# Reading a minibinder's interface with an anti-sigma factor antagonist

The target is an anti-sigma factor antagonist from Geodermatophilaceae, possibly a single domain of the protein. Its site combines an exposed, charge-rich strand with neighboring loops and nonpolar helical surfaces.

Target sequence: MVRVVTDLLLAEPGLRRLRLDARGVGYLNSAGISVLVQLEKLGRPRGVDLVLVDPPPAVTRPLQASGLWPRFAVEEAPGS

Starting minibinder, 93 residues: EEYVLHLFLFAVPDISPKKAEKAKKFIEKFAAKLKARASAEDDDKDAPKSIVMLAMGNFFVIILYRIKKDTDKVTKKADKYRKAFAKLIKKLQ

The two are predicted to dock like this:
Amino acid sequence: MVRVVTDLLLAEPGLRRLRLDARGVGYLNSAGISVLVQLEKLGRPRGVDLVLVDPPPAVTRPLQASGLWPRFAVEEAPGS
Amino acid sequence: EEYVLHLFLFAVPDISPKKAEKAKKFIEKFAAKLKARASAEDDDKDAPKSIVMLAMGNFFVIILYRIKKDTDKVTKKADKYRKAFAKLIKKLQ
């Protein structure tokens, strides 16, 4: 997953935003948390914003428990 | 010119490796259809490109859009595809 996003960043120099919609998540495992952290770190020096859109408790609770929650910007879905 | 990468995360706990491979195959076919539609040169330059991955019981849908600005039109299209993929994943459970 991280390599696919890296390839997209190299192929698409105009990429400015990663919007993550996890409303379908009932459970987020440690591999998924690791991917989110890697994506945030990958985008940061390239000026690409990682934004969580309406994250449910199944996403926010594991991030809070691991101390990683403050690393992520949050945004409401349009039309709500 | 700008791009937005929409990431859709779906949790698929307890999925067997065989079901995970079937899910990957179905979604790769759907992604190929999206890519072919974008290549057909319709007037909507916000046509999506899609890439799909499975990782450790999570299911990721990646849709890349080229946009002139961040608009509700792109978000509505992304939400349409999110719902279609959610139905597909539910069918494979």
């Amino acid at each position: 997953m991280v390599r696919v996003v890296t390839d997209l960043l190299l192929a698409e120099p105009g990429l400015r935003r990663l919007r993550l919609d996890a409303r379908g998540v009932g459970y987020l495992n440690s591999a998924g948390i690791s991917v989110l952290v890697q994506l945030e770190k990958l985008g940061r020096p390239r000026g690409v914003d990682l934004v969580l859109v309406d994250p449910p408790p199944a996403v926010t609770r594991p991030l809070q428990a691991s101390g990683l929650w403050p690393r992520f910007a949050v945004e409401e879905a349009p039309g709500s | 010119e700008e791009y937005v990468l929409h990431l859709f995360l779906f949790a698929v706990p307890d999925i067997s490796p065989k079901k995970a491979e079937k899910a990957k195959k179905f979604i790769e076919k759907f992604a190929a259809k999206l890519k072919a539609r974008a290549s057909a040169e319709d007037d909507d330059k916000d046509a999506p490109k899609s890439i799909v991955m499975l990782a450790m019981g999570n299911f990721f849908v990646i849709i890349l859009y080229r946009i002139k600005k961040d608009t509700d039109k792109v978000t509505k299209k992304a939400d349409k595809y999110r719902k279609a993929f959610a139905k597909l994943i539910k069918k494979l459970q």

The binder's first strand pairs with the target's backbone from G14 to D21, while its second helix approaches target D21, R23 and P78. Every structure and binding effect here comes from computation, with nothing measured in the laboratory.

Each mutant is built on and compared with the baseline, the best design so far. Changes always refer to binder residues.

## Mutant 1: H6Q

What happens when glutamine replaces a histidine in the first strand?

Prediction: H6Q is a far poorer predicted binder. Binder H6 rests against target R19, whereas the mutant cannot be placed reliably on the target. The flat ring may suit that arginine better than a flexible amide does. The starting design remains the baseline.

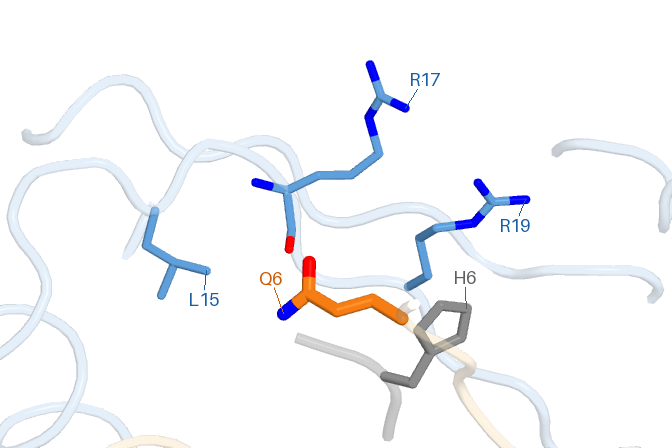
H6Q is overlaid on the baseline pose, with the old side chain gray, the new one orange, and target L15, R17 and R19 blue. Only one of the repeated predictions is pictured each time, with dashes for its possible hydrogen bonds; a bond that most other predictions lack is treated as absent in the text.

## Mutant 2: L54Q, Y65L, T75K

How does the binder respond to changes in its second strand, third strand and second helix?

Prediction: L54Q, Y65L and T75K bring a large predicted loss. In the baseline, L54 and Y65 make no consistent target contact, and T75 touches target P78. The mutant's placement is uncertain, and these contacts do not explain the result.

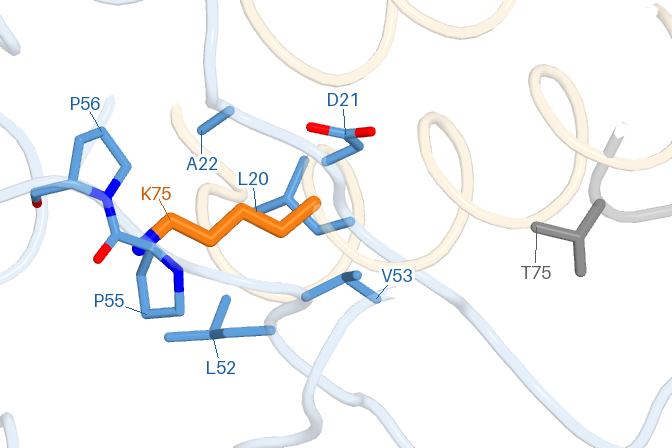
T75K is overlaid on the baseline pose, with target residues including L20, D21 and A22.

## Mutant 3: E2D, Y3W, R82E

What follows from a shorter acid, a larger ring and a reversed charge?

Prediction: E2D, Y3W and R82E are predicted to destabilize the complex severely. Binder E2 only grazes target G14, but Y3 hydrogen-bonds to target E12, and R82 forms a salt bridge with target D21. No dependable arrangement emerges afterward. Glutamate could repel target D21, though that change is not isolated.

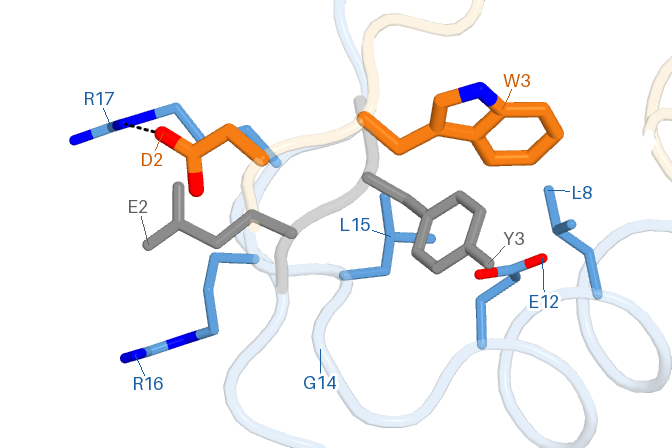
Y3W and E2D appear with target L8, E12, G14, L15, R16 and R17.

## Mutant 4: H6S, L9K, A11I

What if all three changes fall along the pairing strand?

Prediction: H6S, L9K and A11I are predicted to diminish binding sharply. Originally, binder H6 meets target R19, L9 lies against target A22 and V25, and A11 touches target V25 and Y27. The mutant has no convincing fit. A charge in L9's nonpolar surroundings is one plausible cause, and losing the histidine is another.

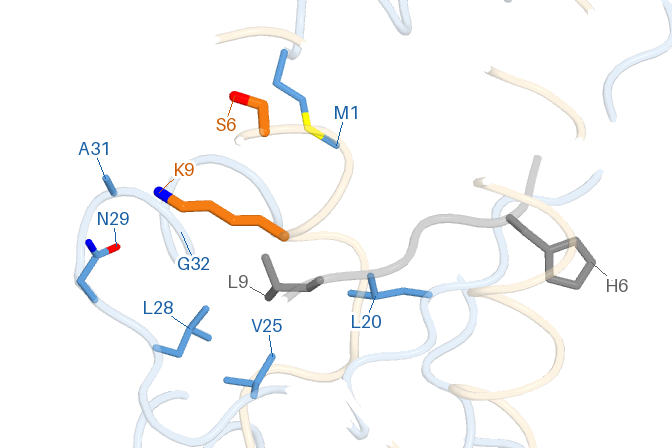
L9K and H6S are superimposed on the baseline pose, with target residues including L20, V25 and L28.

## Mutant 5: E1R, L7A, I62R

Where do two new arginines and a trimmed leucine lead?

Prediction: A large predicted loss follows E1R, L7A and I62R. Binder L7 and I62 contact target L20 and M1, respectively, while E1 skims target G14. The new contacts cannot be assigned reliably, but removing nonpolar packing may contribute.

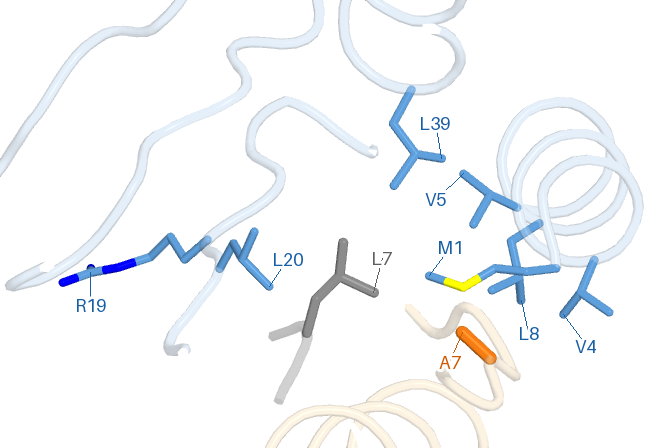
L7A is overlaid on the baseline pose, with target residues including R19, L20 and L39.

## Mutant 6: E1S, I51F, R82E

How does the charge reversal fare alongside a terminal serine and a new aromatic ring?

Prediction: With E1S, I51F and R82E, the design is a much poorer predicted binder. Beforehand, binder E1 brushes target G14, I51 nestles against target V4 and L8, and R82 pairs with target D21. Afterward, the binding geometry is unresolved. Crowding or charge repulsion could be involved.

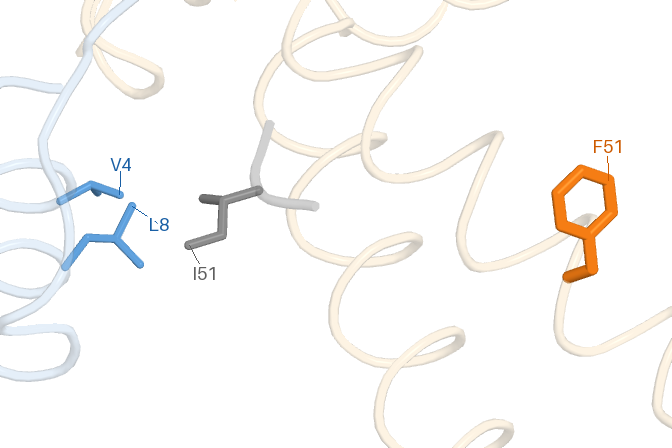
I51F is laid over the baseline pose beside target V4 and L8.

## Mutant 7: E1S

What does the terminal serine do alone?

Prediction: E1S is predicted to diminish binding greatly. Binder E1 hardly reaches target G14, yet the mutant finds no reliable placement. The contacts do not explain this. Since E1S suffices for a large loss, mutant 6 says little about I51F or R82E. The baseline is still the starting design.

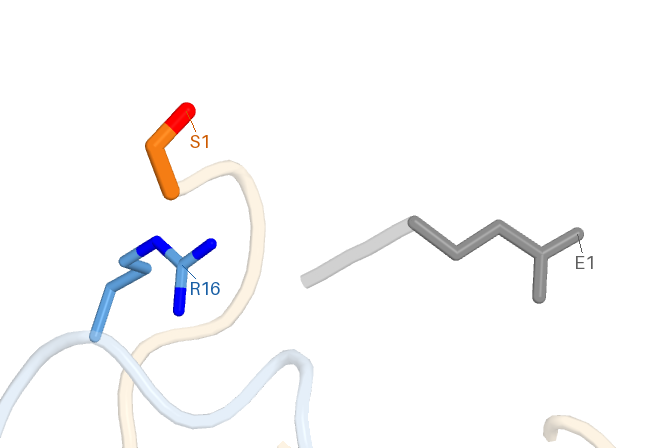
E1S is overlaid on the baseline pose with target R16.

## Mutant 8: Y3K, A11D, Y65L

What comes of charging both ends of the first strand and placing leucine in the third?

Prediction: Y3K, A11D and Y65L make a better predicted binder, and all three enter the baseline. Binder K3 gives up tyrosine's hydrogen bond to target E12 but makes backbone hydrogen bonds with target R16 and R17. D11 keeps alanine's contact with target V25 and adds hydrogen bonds to the backbone of target G24, G26 and Y27. L65 reaches target L8, where tyrosine had no steady partner.

Elsewhere, binder E2, L7 and F59 gain contacts with target R16, L39 and V25, respectively, while I62 leaves target M1. Aspartate readily accepts hydrogen bonds from loop amides, which may help, but the credit belongs to the combination.

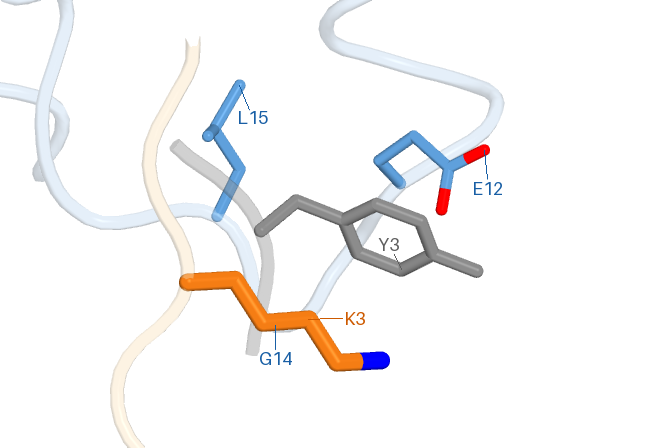
Y3K is shown with target E12, G14 and L15.

## Mutant 9: F10A, L65V, I67A

What is the effect of shrinking three nonpolar side chains?

Prediction: F10A, L65V and I67A are predicted to destabilize the complex. Binder position 10 still touches target G24, but position 65 trades target L8 for E12, and position 67 loses its hold on target E12. Some hydrogen bonding by binder K3 and D11 also disappears. The smaller side chains probably fill the interface less well, and the baseline stands.

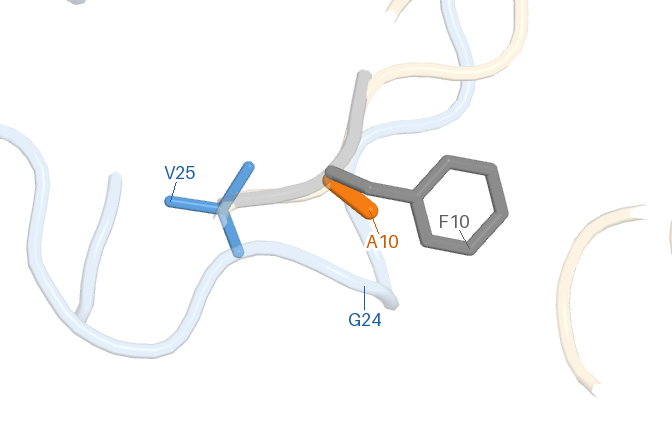
F10A appears beside target G24 and V25.

## Mutant 10: E2Y, K3Q, L7F

What if two charges near the terminus go and a strand leucine becomes aromatic?

Prediction: E2Y, K3Q and L7F produce a steep predicted loss. In the baseline, E2 forms a salt bridge with target R17, K3 pairs with the target backbone, and L7 sits among target L18, L20 and L39. The mutant's position is uncertain. Phenylalanine may fit that leucine cluster poorly, though the other changes could matter too.

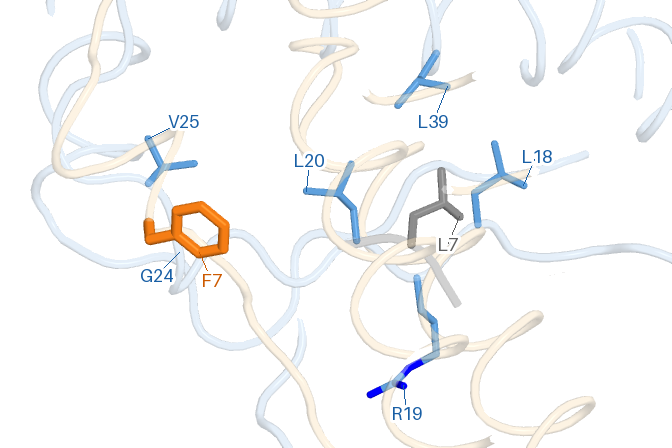
L7F is superimposed on the baseline pose, with target residues including L18, L20 and L39.

## Mutant 11: V4W, L7F, D11M

How does the same phenylalanine behave in different company?

Prediction: V4W, L7F and D11M yield a far poorer predicted binder. Binder V4 normally lies against target R17 and R19, L7 occupies the leucine cluster, and D11 bonds to the target loop. No trustworthy complex emerges. L7F is again a suspect, but tryptophan also adds bulk, and methionine cannot reproduce aspartate's side-chain hydrogen bonds.

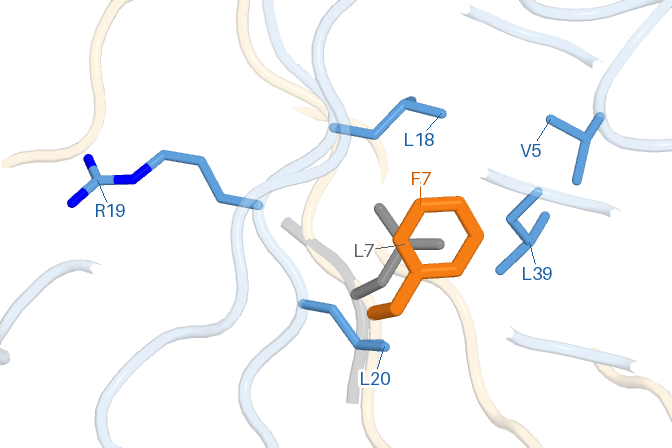
L7F is shown with target V5, L18, R19, L20 and L39.

## Mutant 12: T75K

What does the helix lysine from mutant 2 do as a single change?

Prediction: T75K is predicted to boost binding and joins the baseline. Threonine touches only target P78. Lysine keeps that contact, reaches target R19 and forms a salt bridge with target E75. These gains apparently outweigh its proximity to positively charged target R17 and the loss of binder E2's salt bridge. Binder V61 and I67 also pick up target M1 and L15, respectively.

Two changes from mutant 2 are now carried forward, so a losing combination need not rule out its members.

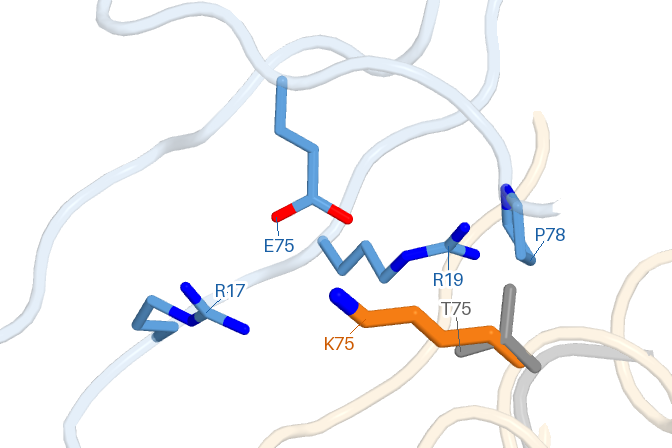
T75K appears with target R17, R19, E75 and P78.

## Mutant 13: M56S

What happens when a second-strand methionine becomes small and polar?

Prediction: M56S leaves predicted binding about the same. Methionine contacts target M1 and V35, while serine only brushes V35. New contacts from binder L9 to target L36 and from binder E2 to target R17 may compensate. The baseline keeps M56.

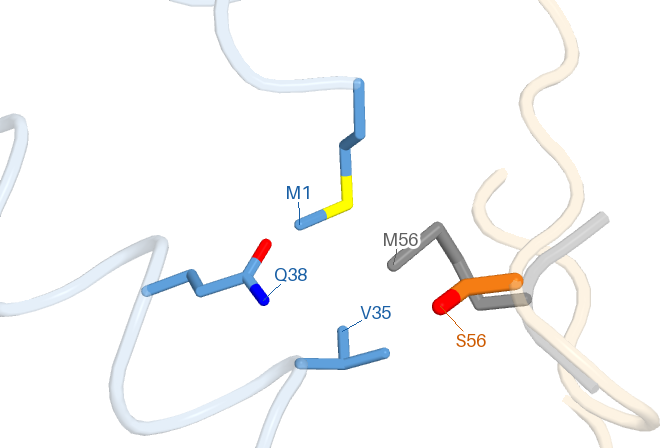
M56S is shown with target M1, V35 and Q38.

## Mutant 14: E2D

How much does the length of this loop acid matter?

Prediction: E2D is essentially neutral for predicted binding. Either acid leans against target R16, which suggests that the shorter one suffices, although binder K75 loses touch with target R19. The change is not kept.

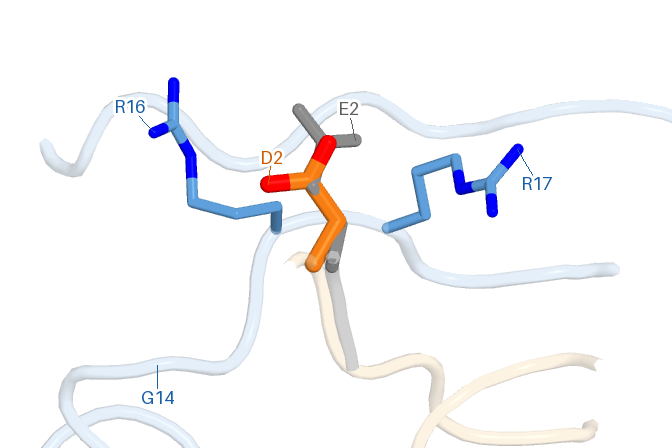
E2D appears with target G14, R16 and R17.

## Mutant 15: K75L

What if the helix presents leucine in place of lysine?

Prediction: K75L brings a predicted loss. Leucine retains target P78 but gives up the salt bridge to target E75 and the contact with target R19. Binder H6 also leaves that arginine. With both threonine and leucine trailing lysine, reach and positive charge appear useful here. K75 stays.

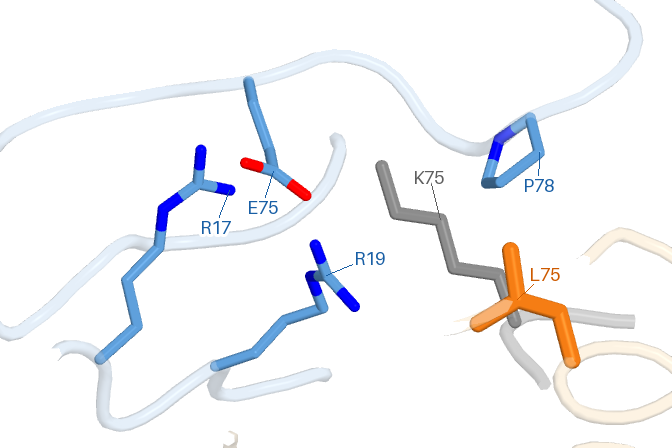
K75L is shown with target R17, R19, E75 and P78.

## Mutant 16: F59Y

What does adding a hydroxyl to this third-strand ring do?

Prediction: F59Y is a comparable predicted binder. Both rings lie against target L28, N29, A31 and G32. Tyrosine adds hydrogen bonds to target N29 and the backbone of target Y27, but loses target V25. The cost of stripping water from the hydroxyl may offset the new bonds. The baseline retains F59.

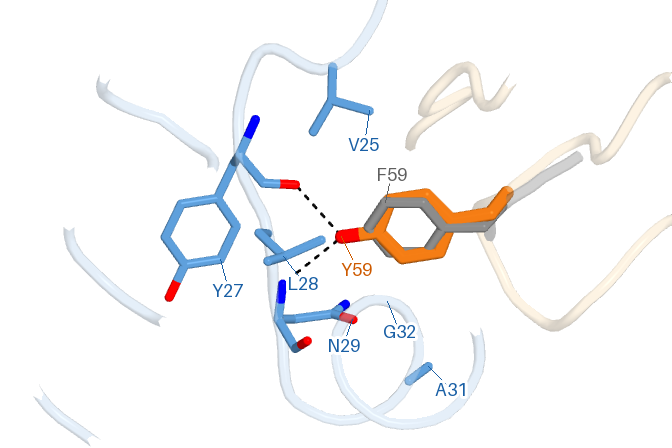
F59Y appears with target V25, Y27, L28, N29, A31 and G32.

## The final design: Y3K, A11D, Y65L, T75K

Mutant 12 is the best overall and a far better predicted binder than the start. Its interface is modelled with moderate confidence.

Final sequence: EEKVLHLFLFDVPDISPKKAEKAKKFIEKFAAKLKARASAEDDDKDAPKSIVMLAMGNFFVIILLRIKKDTDKVKKKADKYRKAFAKLIKKLQ

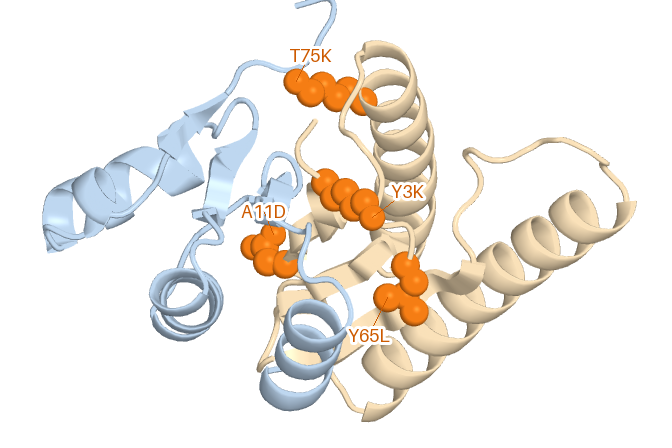
The final complex shows the target in pale blue, the binder in pale orange, and the side chains changed from the start as orange spheres.

## What does this target want from a binder?

The predictions favor a strand paired with the target's exposed backbone, with binder L5 and L7 supplying aliphatic side chains to target leucines and L9 covering target A22 and V25. Histidine is preferred over glutamine at binder position 6. Lysine at 3, a loop-binding aspartate at 11 and leucine at 65 are favored as a set.

Around that strand, the models favor binder K75 reaching target E75, and they retain the salt bridges from binder D70, D79 and R82. Binder position 59 accepts phenylalanine or tyrosine, position 56 methionine or serine, and position 2 either acid.

The single changes to avoid are H6Q, K75L and the unexplained E1S. Combined changes argue more tentatively against resizing binder L7, charging L9, reversing the charge of R82, or shrinking F10, L65 and I67 together.